Antibody variants against a Clostridium acylphosphatase

Our target was acylphosphatase from Clostridium, with this sequence: MYRIKVLINGHVQGVGFRYFVCSLASKFNLTGFVKNLDNGDVYLEAQGSKENLEEFTILLKEGNRFSTVLGVDIDKTDIIPSEHKFKMKY

The starting antibody Fv, its heavy (H:) and light (L:) chains each numbered sequentially, was: VH: QVQLVQSGAEVKKPGASVKVSCKAFGYTFTRSFIHWVRQAPGQGLEWVGWIYVDKGYTNYAQKFQGRVTMTRDTSISTAYMELSRLRSDDTAVYYCARQSFSLDFSYIWGQGTMVTVSS VL: DIQMTQSPSSVSASVGDRVTIACRASESIMNGLNWYQQRPGKAPQLLIYAASNLQSGVPSRFSGSGSGTDFTLTINSLQPEDFATYYCQQDGGNPTTFGGGTKLEIK

The predicted pose of the binder on its target:
Amino acid sequence: MYRIKVLINGHVQGVGFRYFVCSLASKFNLTGFVKNLDNGDVYLEAQGSKENLEEFTILLKEGNRFSTVLGVDIDKTDIIPSEHKFKMKY
Amino acid sequence: QVQLVQSGAEVKKPGASVKVSCKAFGYTFTRSFIHWVRQAPGQGLEWVGWIYVDKGYTNYAQKFQGRVTMTRDTSISTAYMELSRLRSDDTAVYYCARQSFSLDFSYIWGQGTMVTVSS
Amino acid sequence: DIQMTQSPSSVSASVGDRVTIACRASESIMNGLNWYQQRPGKAPQLLIYAASNLQSGVPSRFSGSGSGTDFTLTINSLQPEDFATYYCQQDGGNPTTFGGGTKLEIK
């Protein structure tokens, strides 16, 4: 069980990217959240198995049809044992 | 051109198993999800499960847990669904559908495979 | 699982009519809703993806709207080839789920 913080820069707001993140996270049994930042970046935290997090991050780097992902910064963080869902935040 | 071509119709007796194939053409097979969806005669669409082609991870509807197995062979770009312990209410058309790597809700469907279960 | 409630289950209409079909999700799916047309004996064909985007090759008389939990498919000026069954599909959550379908019949 691992938790990661992910900062995503590029053309990633207003293009359905947070929806893409939520849909993908649910397929990989991840808990956490995704939100838009004021500077145009997307921030997320995701928690699950190491294998599922690795595949999730590969697919995040590719983005959805209308996004352009220019950079992805990933760091480990502490797990949150009581977390049960992946949520969209603002 | 992107398409999915499924194996031919099957007639089975109750208690048997069936394995349906779904061969992909015209795209990179591995970075995709293949969903299996069935439709009983005159009924709506019912999701059976998906397989993540790259790693072979599966997710099955609870109704089918223990009776369905989804696999793939990446060397021939083919996904499979096997349903065991067949009963008459498993009679349906079984579809495979590819969900694109971009996950923008765009799906490409196979032509369907009729599976008939009768004594 | 996210339940999709589709209404009406059937509708009778004439060529040239306007028809509206609704789907409601049991929880927010954002814009993660697809609309399909299915003719007898054929696989479902995608009409609308991500709530409002028209699939390539689909006539402009089809349109989709909504977000969150409430979605509609509108068919303007029905044509003879539009008499079919219509399904919504949510892919905002896992697993993907379908509405019960709407059979559109000639009056």

Nothing was measured in a lab: every structure and every effect described here was a computer prediction.

The first trial put aspartate in place of H:Tyr52 and serine in place of H:Tyr57, both in CDR-H2. H:Tyr52 had rested against the target's Phe28, Glu55 and Leu59 and hydrogen-bonded to Glu55, while H:Tyr57 had grazed Phe28, Glu51, Asn52 and Glu55. Predicted binding was far weaker, and no reliable pose emerged. Losing two rings and adding an acid beside Glu55 could both have hurt.

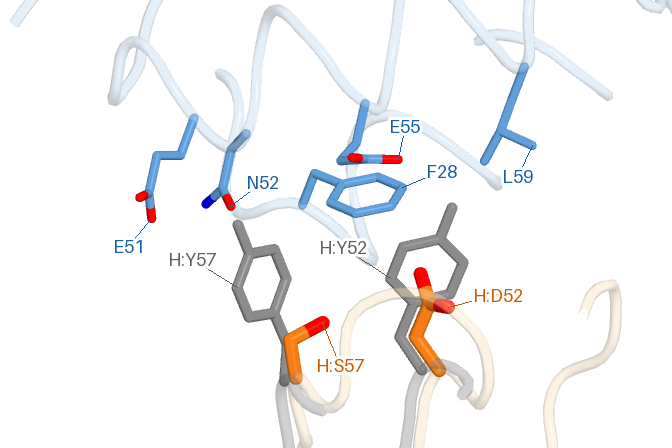
Aspartate and serine in place of H:Tyr52 and H:Tyr57, overlaid on the earlier pose, with old side chains gray, new ones orange, and target residues including Phe28 and Glu55 blue. These views use one predicted model apiece and draw its polar contacts as dashes; the text goes by what most predictions agree on, which may be fewer bonds.

The second trial put glutamate in place of that same H:Tyr52, and valine in place of H:Ser102, which had touched the target's Asn64 from CDR-H3. Predicted binding fell sharply, leaving the antibody's placement uncertain. Repulsion from the target's Glu55 was again plausible, though the valine may have contributed.

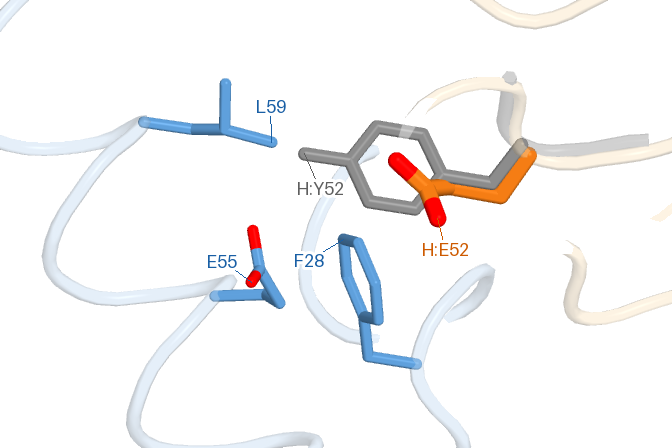
Glutamate in place of H:Tyr52, overlaid on the earlier pose beside target Phe28, Glu55 and Leu59.

Next came glutamate in place of L:Met30, a CDR-L1 residue lying against the target's Tyr19 and Met88. Predicted binding improved, and this became the best design so far. The glutamate made no steady contact, and H:Phe33 lost touch with the target's Phe28, so the contacts did not explain the gain.

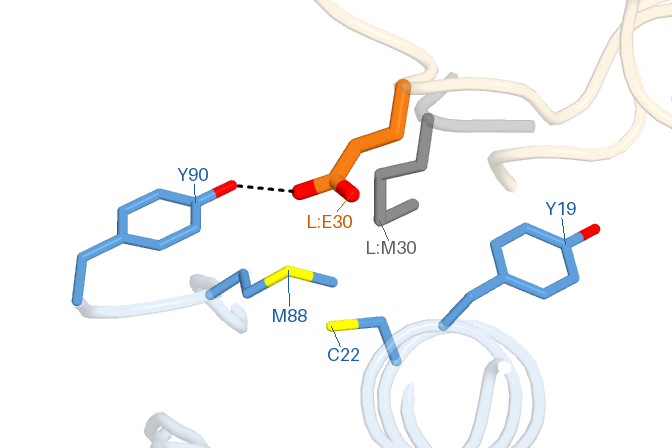
Glutamate in place of L:Met30, with target Tyr19, Cys22, Met88 and Tyr90.

From there, trial four put leucine in place of H:Tyr52, still against the target's Phe28 and Glu55, and isoleucine in place of the unengaged L:Glu30. Predicted binding was weaker. In a shifted pose, the leucine met the target's Leu59 and the isoleucine its Met88. These greasy contacts apparently could not make up for what the two mutations removed.

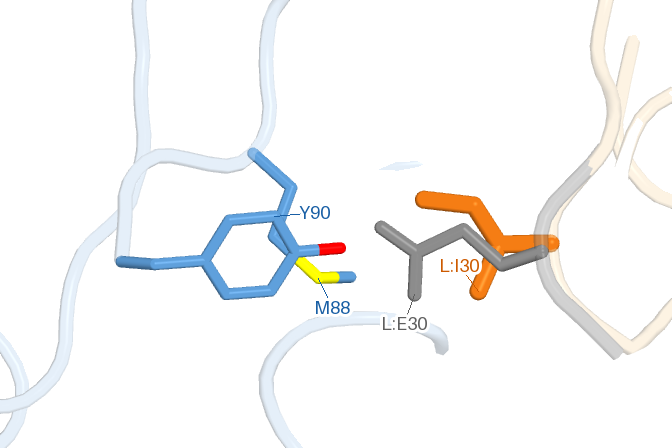
Isoleucine in place of L:Glu30, with target Met88 and Tyr90.

Trial five put arginine alone in place of L:Glu30, which had no steady partner. The result was much weaker predicted binding, with no dependable pose. Since glutamate had helped here, one reading was that nearby positive charge, such as the target's Arg18, favored an acid over a base even without direct contact.

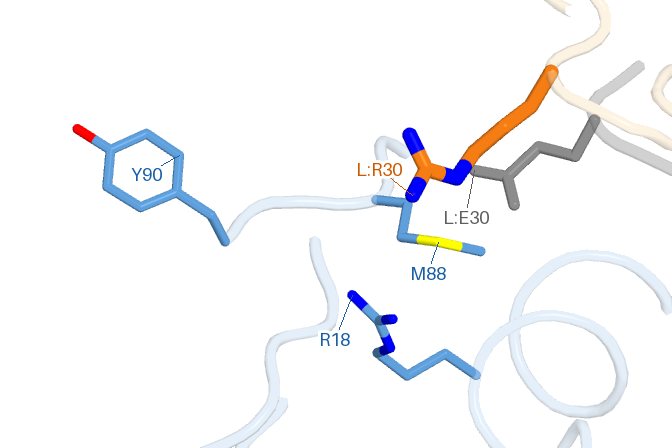
Arginine in place of L:Glu30, with target Arg18, Met88 and Tyr90.

Trial six combined arginine in place of H:Gln99, in CDR-H3, with tyrosine in place of L:Gly93, in CDR-L3. The glutamine had hydrogen-bonded to the target's Lys27; the glycine had no lasting contact. Predicted binding was greatly reduced, and the complex could not be modelled with confidence. Arginine may have repelled Lys27, or tyrosine may not have fitted where glycine had.

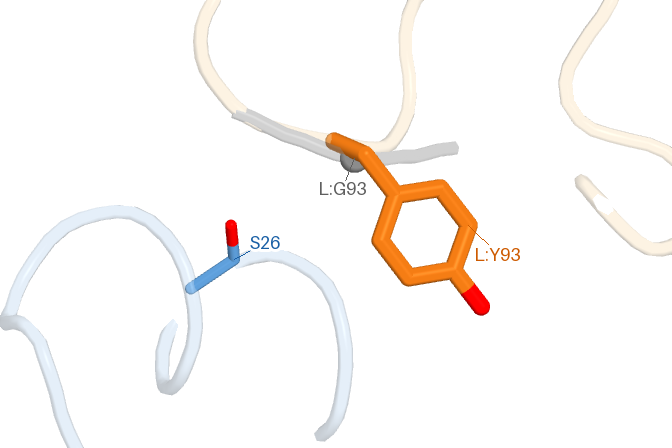
Tyrosine in place of L:Gly93, overlaid on the earlier pose beside target Ser26.

In trial seven, phenylalanine went in place of H:Lys55, in CDR-H2, and threonine in place of L:Asp91, in CDR-L3. The lysine had leaned on the target's Glu55, and the aspartate had brushed its Ser23. Predicted binding dropped steeply. There was no trustworthy pose to inspect, but removing a positive charge beside an acidic patch was one possible cause.

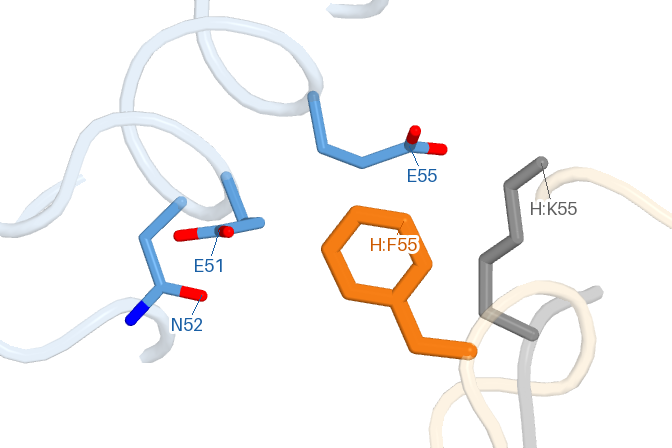
Phenylalanine in place of H:Lys55, with target Glu51, Asn52 and Glu55.

Trial eight put serine in place of both L:Asp91, at the edge of the target's Ser23, and L:Asn94, which had sat against its Ser26. Predicted binding was reduced. The serines only skimmed the target's Tyr19 and Ser26, respectively, although H:Phe33 regained Phe28. The shorter side chains probably left CDR-L3 fitting more loosely.

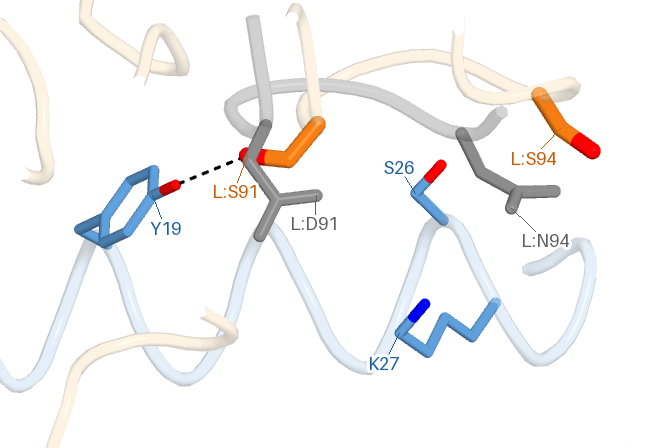
Serines in place of L:Asp91 and L:Asn94, with target Tyr19, Ser26 and Lys27.

Trial nine put isoleucine in place of L:Asn31, a CDR-L1 residue with no regular target contact. Predicted binding was essentially unchanged, and the mutation was not kept. The isoleucine found no partner either, suggesting that this side chain mattered little to the interface.

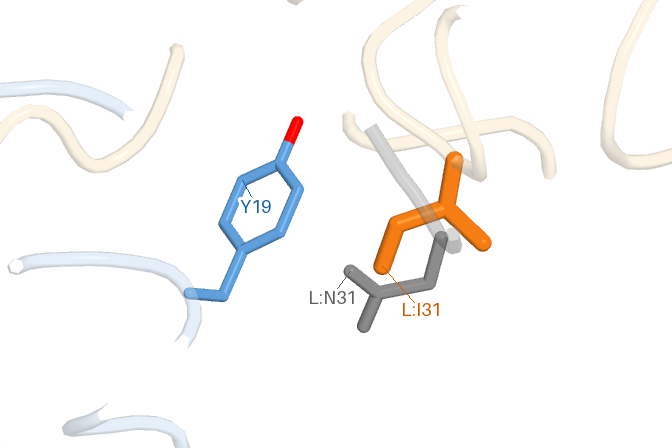
Isoleucine in place of L:Asn31, with target Tyr19.

Over in CDR-H1, trial ten put histidine in place of H:Phe33, which had packed against the target's Lys27. This single mutation made predicted binding far weaker and left the pose unresolved. A smaller, more polar ring was probably a poor cover for the hydrocarbon stretch of the lysine.

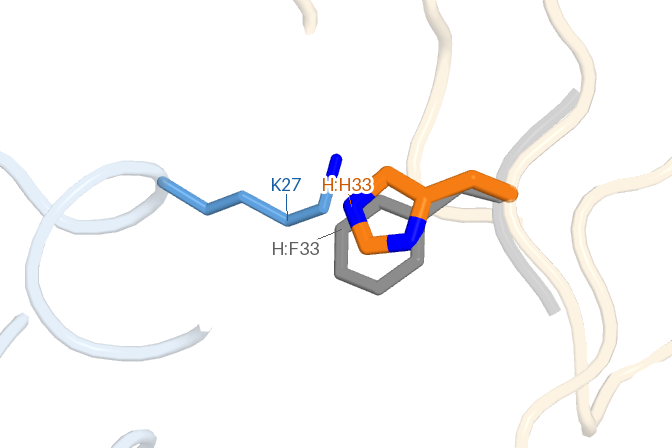
Histidine in place of H:Phe33, overlaid on the earlier pose beside target Lys27.

Trial eleven put valine in place of H:Tyr52, the partner of the target's Phe28 and Glu55. Predicted binding was weaker. Valine kept Phe28 but lost Glu55 and its hydrogen bond. H:Tyr57 gained a hydrogen bond to the target's Asn52, while H:Lys55 and H:Ser102 lost their packing. With no second mutation involved, this suggested that tyrosine's reach and hydroxyl mattered beyond simple hydrophobicity.

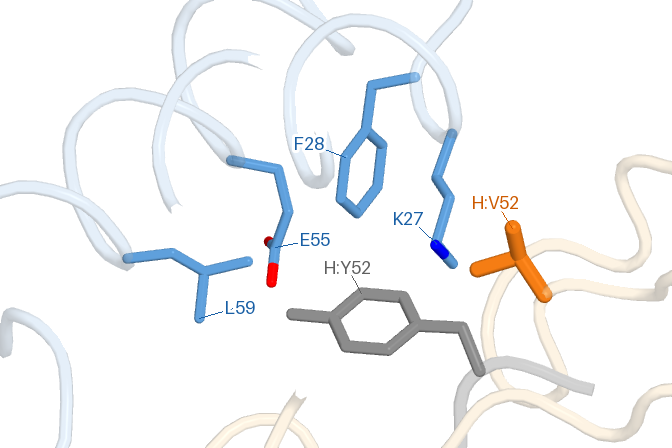
Valine in place of H:Tyr52, with target Lys27, Phe28, Glu55 and Leu59.

Trial twelve paired leucine in place of that same H:Tyr52 with asparagine in place of the contact-free L:Glu30. Predicted binding was much reduced. The pose shifted: leucine scarcely reached the target's Phe28 and Leu59, while asparagine packed against its Met88 and hydrogen-bonded to that backbone. Despite gains elsewhere, including a salt bridge from L:Asp91 to the target's Lys27, H:Leu103 came away from Phe20 and Leu24, and H:Ser102 from Asn64. Only the asparagine distinguished this from trial four, so it may have favored a pose that unseated part of CDR-H3.

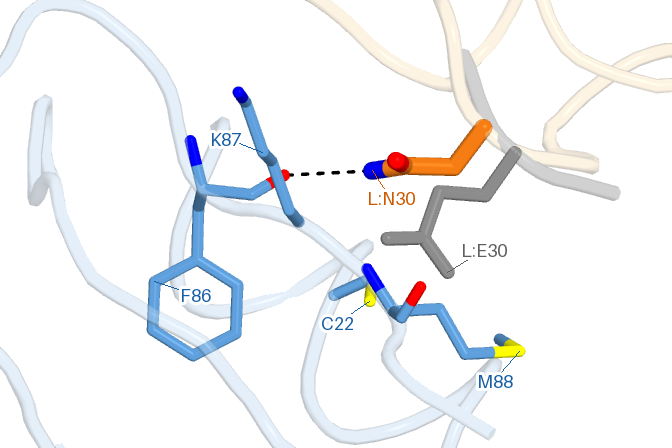
Asparagine in place of L:Glu30, with the old binder overlaid on the new pose beside target Cys22, Phe86, Lys87 and Met88.

Trial thirteen put methionine back in place of L:Glu30, which had no steady contact, and phenylalanine in place of L:Gly92, which had grazed the target's Tyr19 and Ser23 from CDR-L3. Predicted binding was far stronger, making this the best design so far. Methionine again met the target's Tyr19 and Met88, and the new ring lay against Tyr19 and Cys22. The backbones of L:Phe92 and L:Asp91 hydrogen-bonded to the target's Ser23, and H:Phe33 recovered Phe28. This design differed from the already surpassed start only at L:Phe92, so the ring earned the credit, probably by filling space that glycine had left empty.

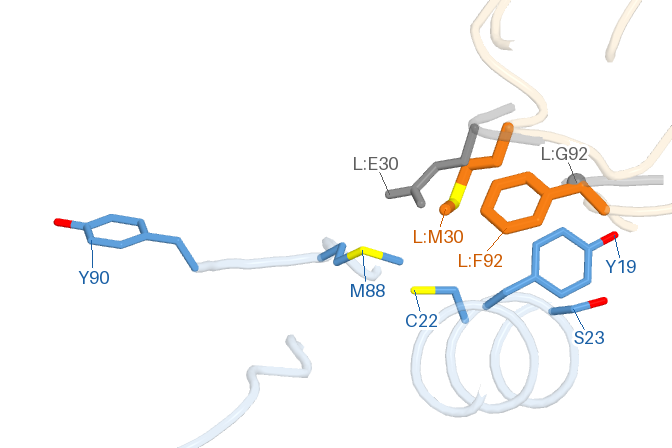
Phenylalanine in place of L:Gly92 and methionine in place of L:Glu30, with target Tyr19, Cys22, Ser23 and Met88.

With both carried forward, trial fourteen put arginine in place of H:Asp54, in CDR-H2, and leucine in place of L:Asn94. The aspartate had sat near the like charge of the target's Glu55; the asparagine had touched its Ser26 and Lys27, with a backbone hydrogen bond to Ser26. Predicted binding weakened. Arginine formed a salt bridge with Glu55, and L:Tyr49 hydrogen-bonded to the target's Arg65, but leucine held only Lys27. L:Asp91 also lost the target's Ser23, and L:Phe92 its Cys22. A looser CDR-L3 may have outweighed the better charge pairing.

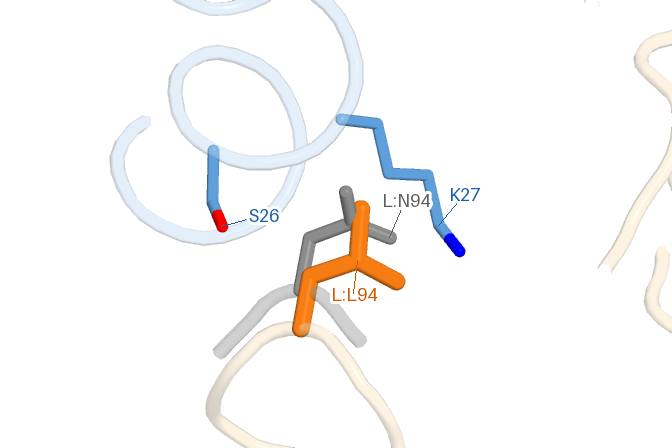
Leucine in place of L:Asn94, with target Ser26 and Lys27.

Trial fifteen also put leucine in place of L:Asn94, beside the target's Ser26 and Lys27, now with asparagine in place of H:Phe105, a CDR-H3 ring resting on the target's Tyr19. Predicted binding was far weaker. Leucine preserved the old contacts this time, and the new asparagine hydrogen-bonded to Tyr19, but H:Phe33 lost the target's Phe28 and L:Phe92 its bond to Ser23. A hydrogen bond seemed a poor trade for aromatic packing, though neither mutation was tested alone.

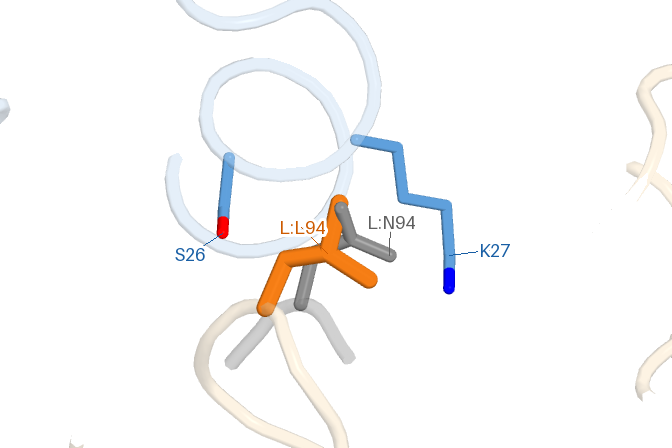
Target Ser26 and Lys27 beside leucine in place of L:Asn94.

Trial sixteen put arginine in place of H:Asp54, the acid near the target's Glu55, and proline in place of H:Ser100, a CDR-H3 residue without steady contacts. Predicted binding was stronger, and both mutations were kept. Arginine made its salt bridge with Glu55, and H:Phe33 and H:Tyr52 reached the target's Leu59, although L:Asp91 lost its bond to Ser23. Turning repulsion into attraction likely helped, and proline, with no steady contact itself, may have stiffened the loop. Their shares could not be separated.

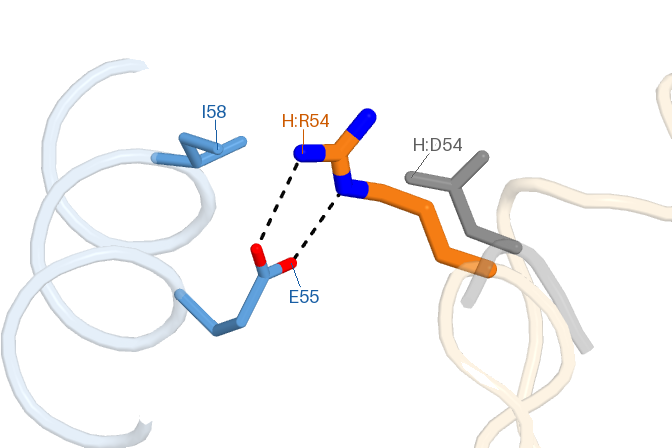
Arginine in place of H:Asp54, with target Glu55 and Ile58.

That design was the best overall, with far stronger predicted binding than the start. It differed from the start by H:Arg54, H:Pro100 and L:Phe92, and its sequence was: VH: QVQLVQSGAEVKKPGASVKVSCKAFGYTFTRSFIHWVRQAPGQGLEWVGWIYVRKGYTNYAQKFQGRVTMTRDTSISTAYMELSRLRSDDTAVYYCARQPFSLDFSYIWGQGTMVTVSS VL: DIQMTQSPSSVSASVGDRVTIACRASESIMNGLNWYQQRPGKAPQLLIYAASNLQSGVPSRFSGSGSGTDFTLTINSLQPEDFATYYCQQDFGNPTTFGGGTKLEIK

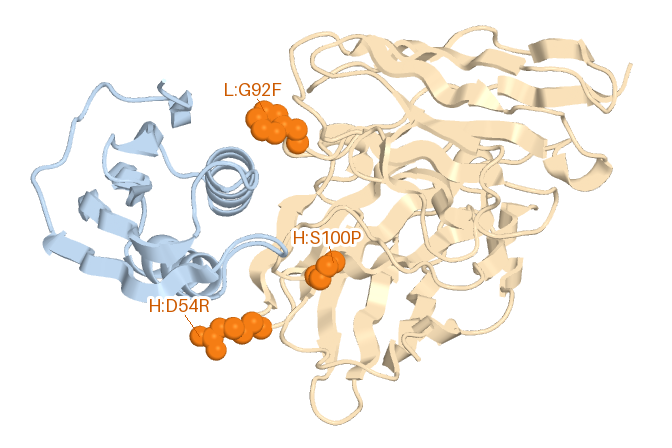
The whole final complex, with the target pale blue, the binder pale orange and the side chains that differ from the start as orange spheres.

So what did this target want from a binder? Above all, the predictions favored aromatic rings against its helices: H:Tyr52 on Phe28, Glu55 and Leu59, H:Phe33 on Lys27, L:Phe92 on Tyr19 and Cys22, and probably H:Phe105 on Tyr19. H:Trp50, H:Phe101 and H:Leu103 added hydrophobic contacts but were never varied.

Around those rings, the predictions favored matching charge and polarity, though mostly on the evidence of paired mutations: positive H:Arg54 and H:Lys55 by the target's Glu55, neutral H:Gln99 bonding to its Lys27, and L:Asp91 and L:Asn94 retained in CDR-L3. At L:30, methionine served in the best design and glutamate had outdone it earlier, while arginine was disfavored. The other things to avoid, by these predictions, were acids facing the target's Glu55, possibly a base facing its Lys27, and smaller or more polar replacements for the central rings.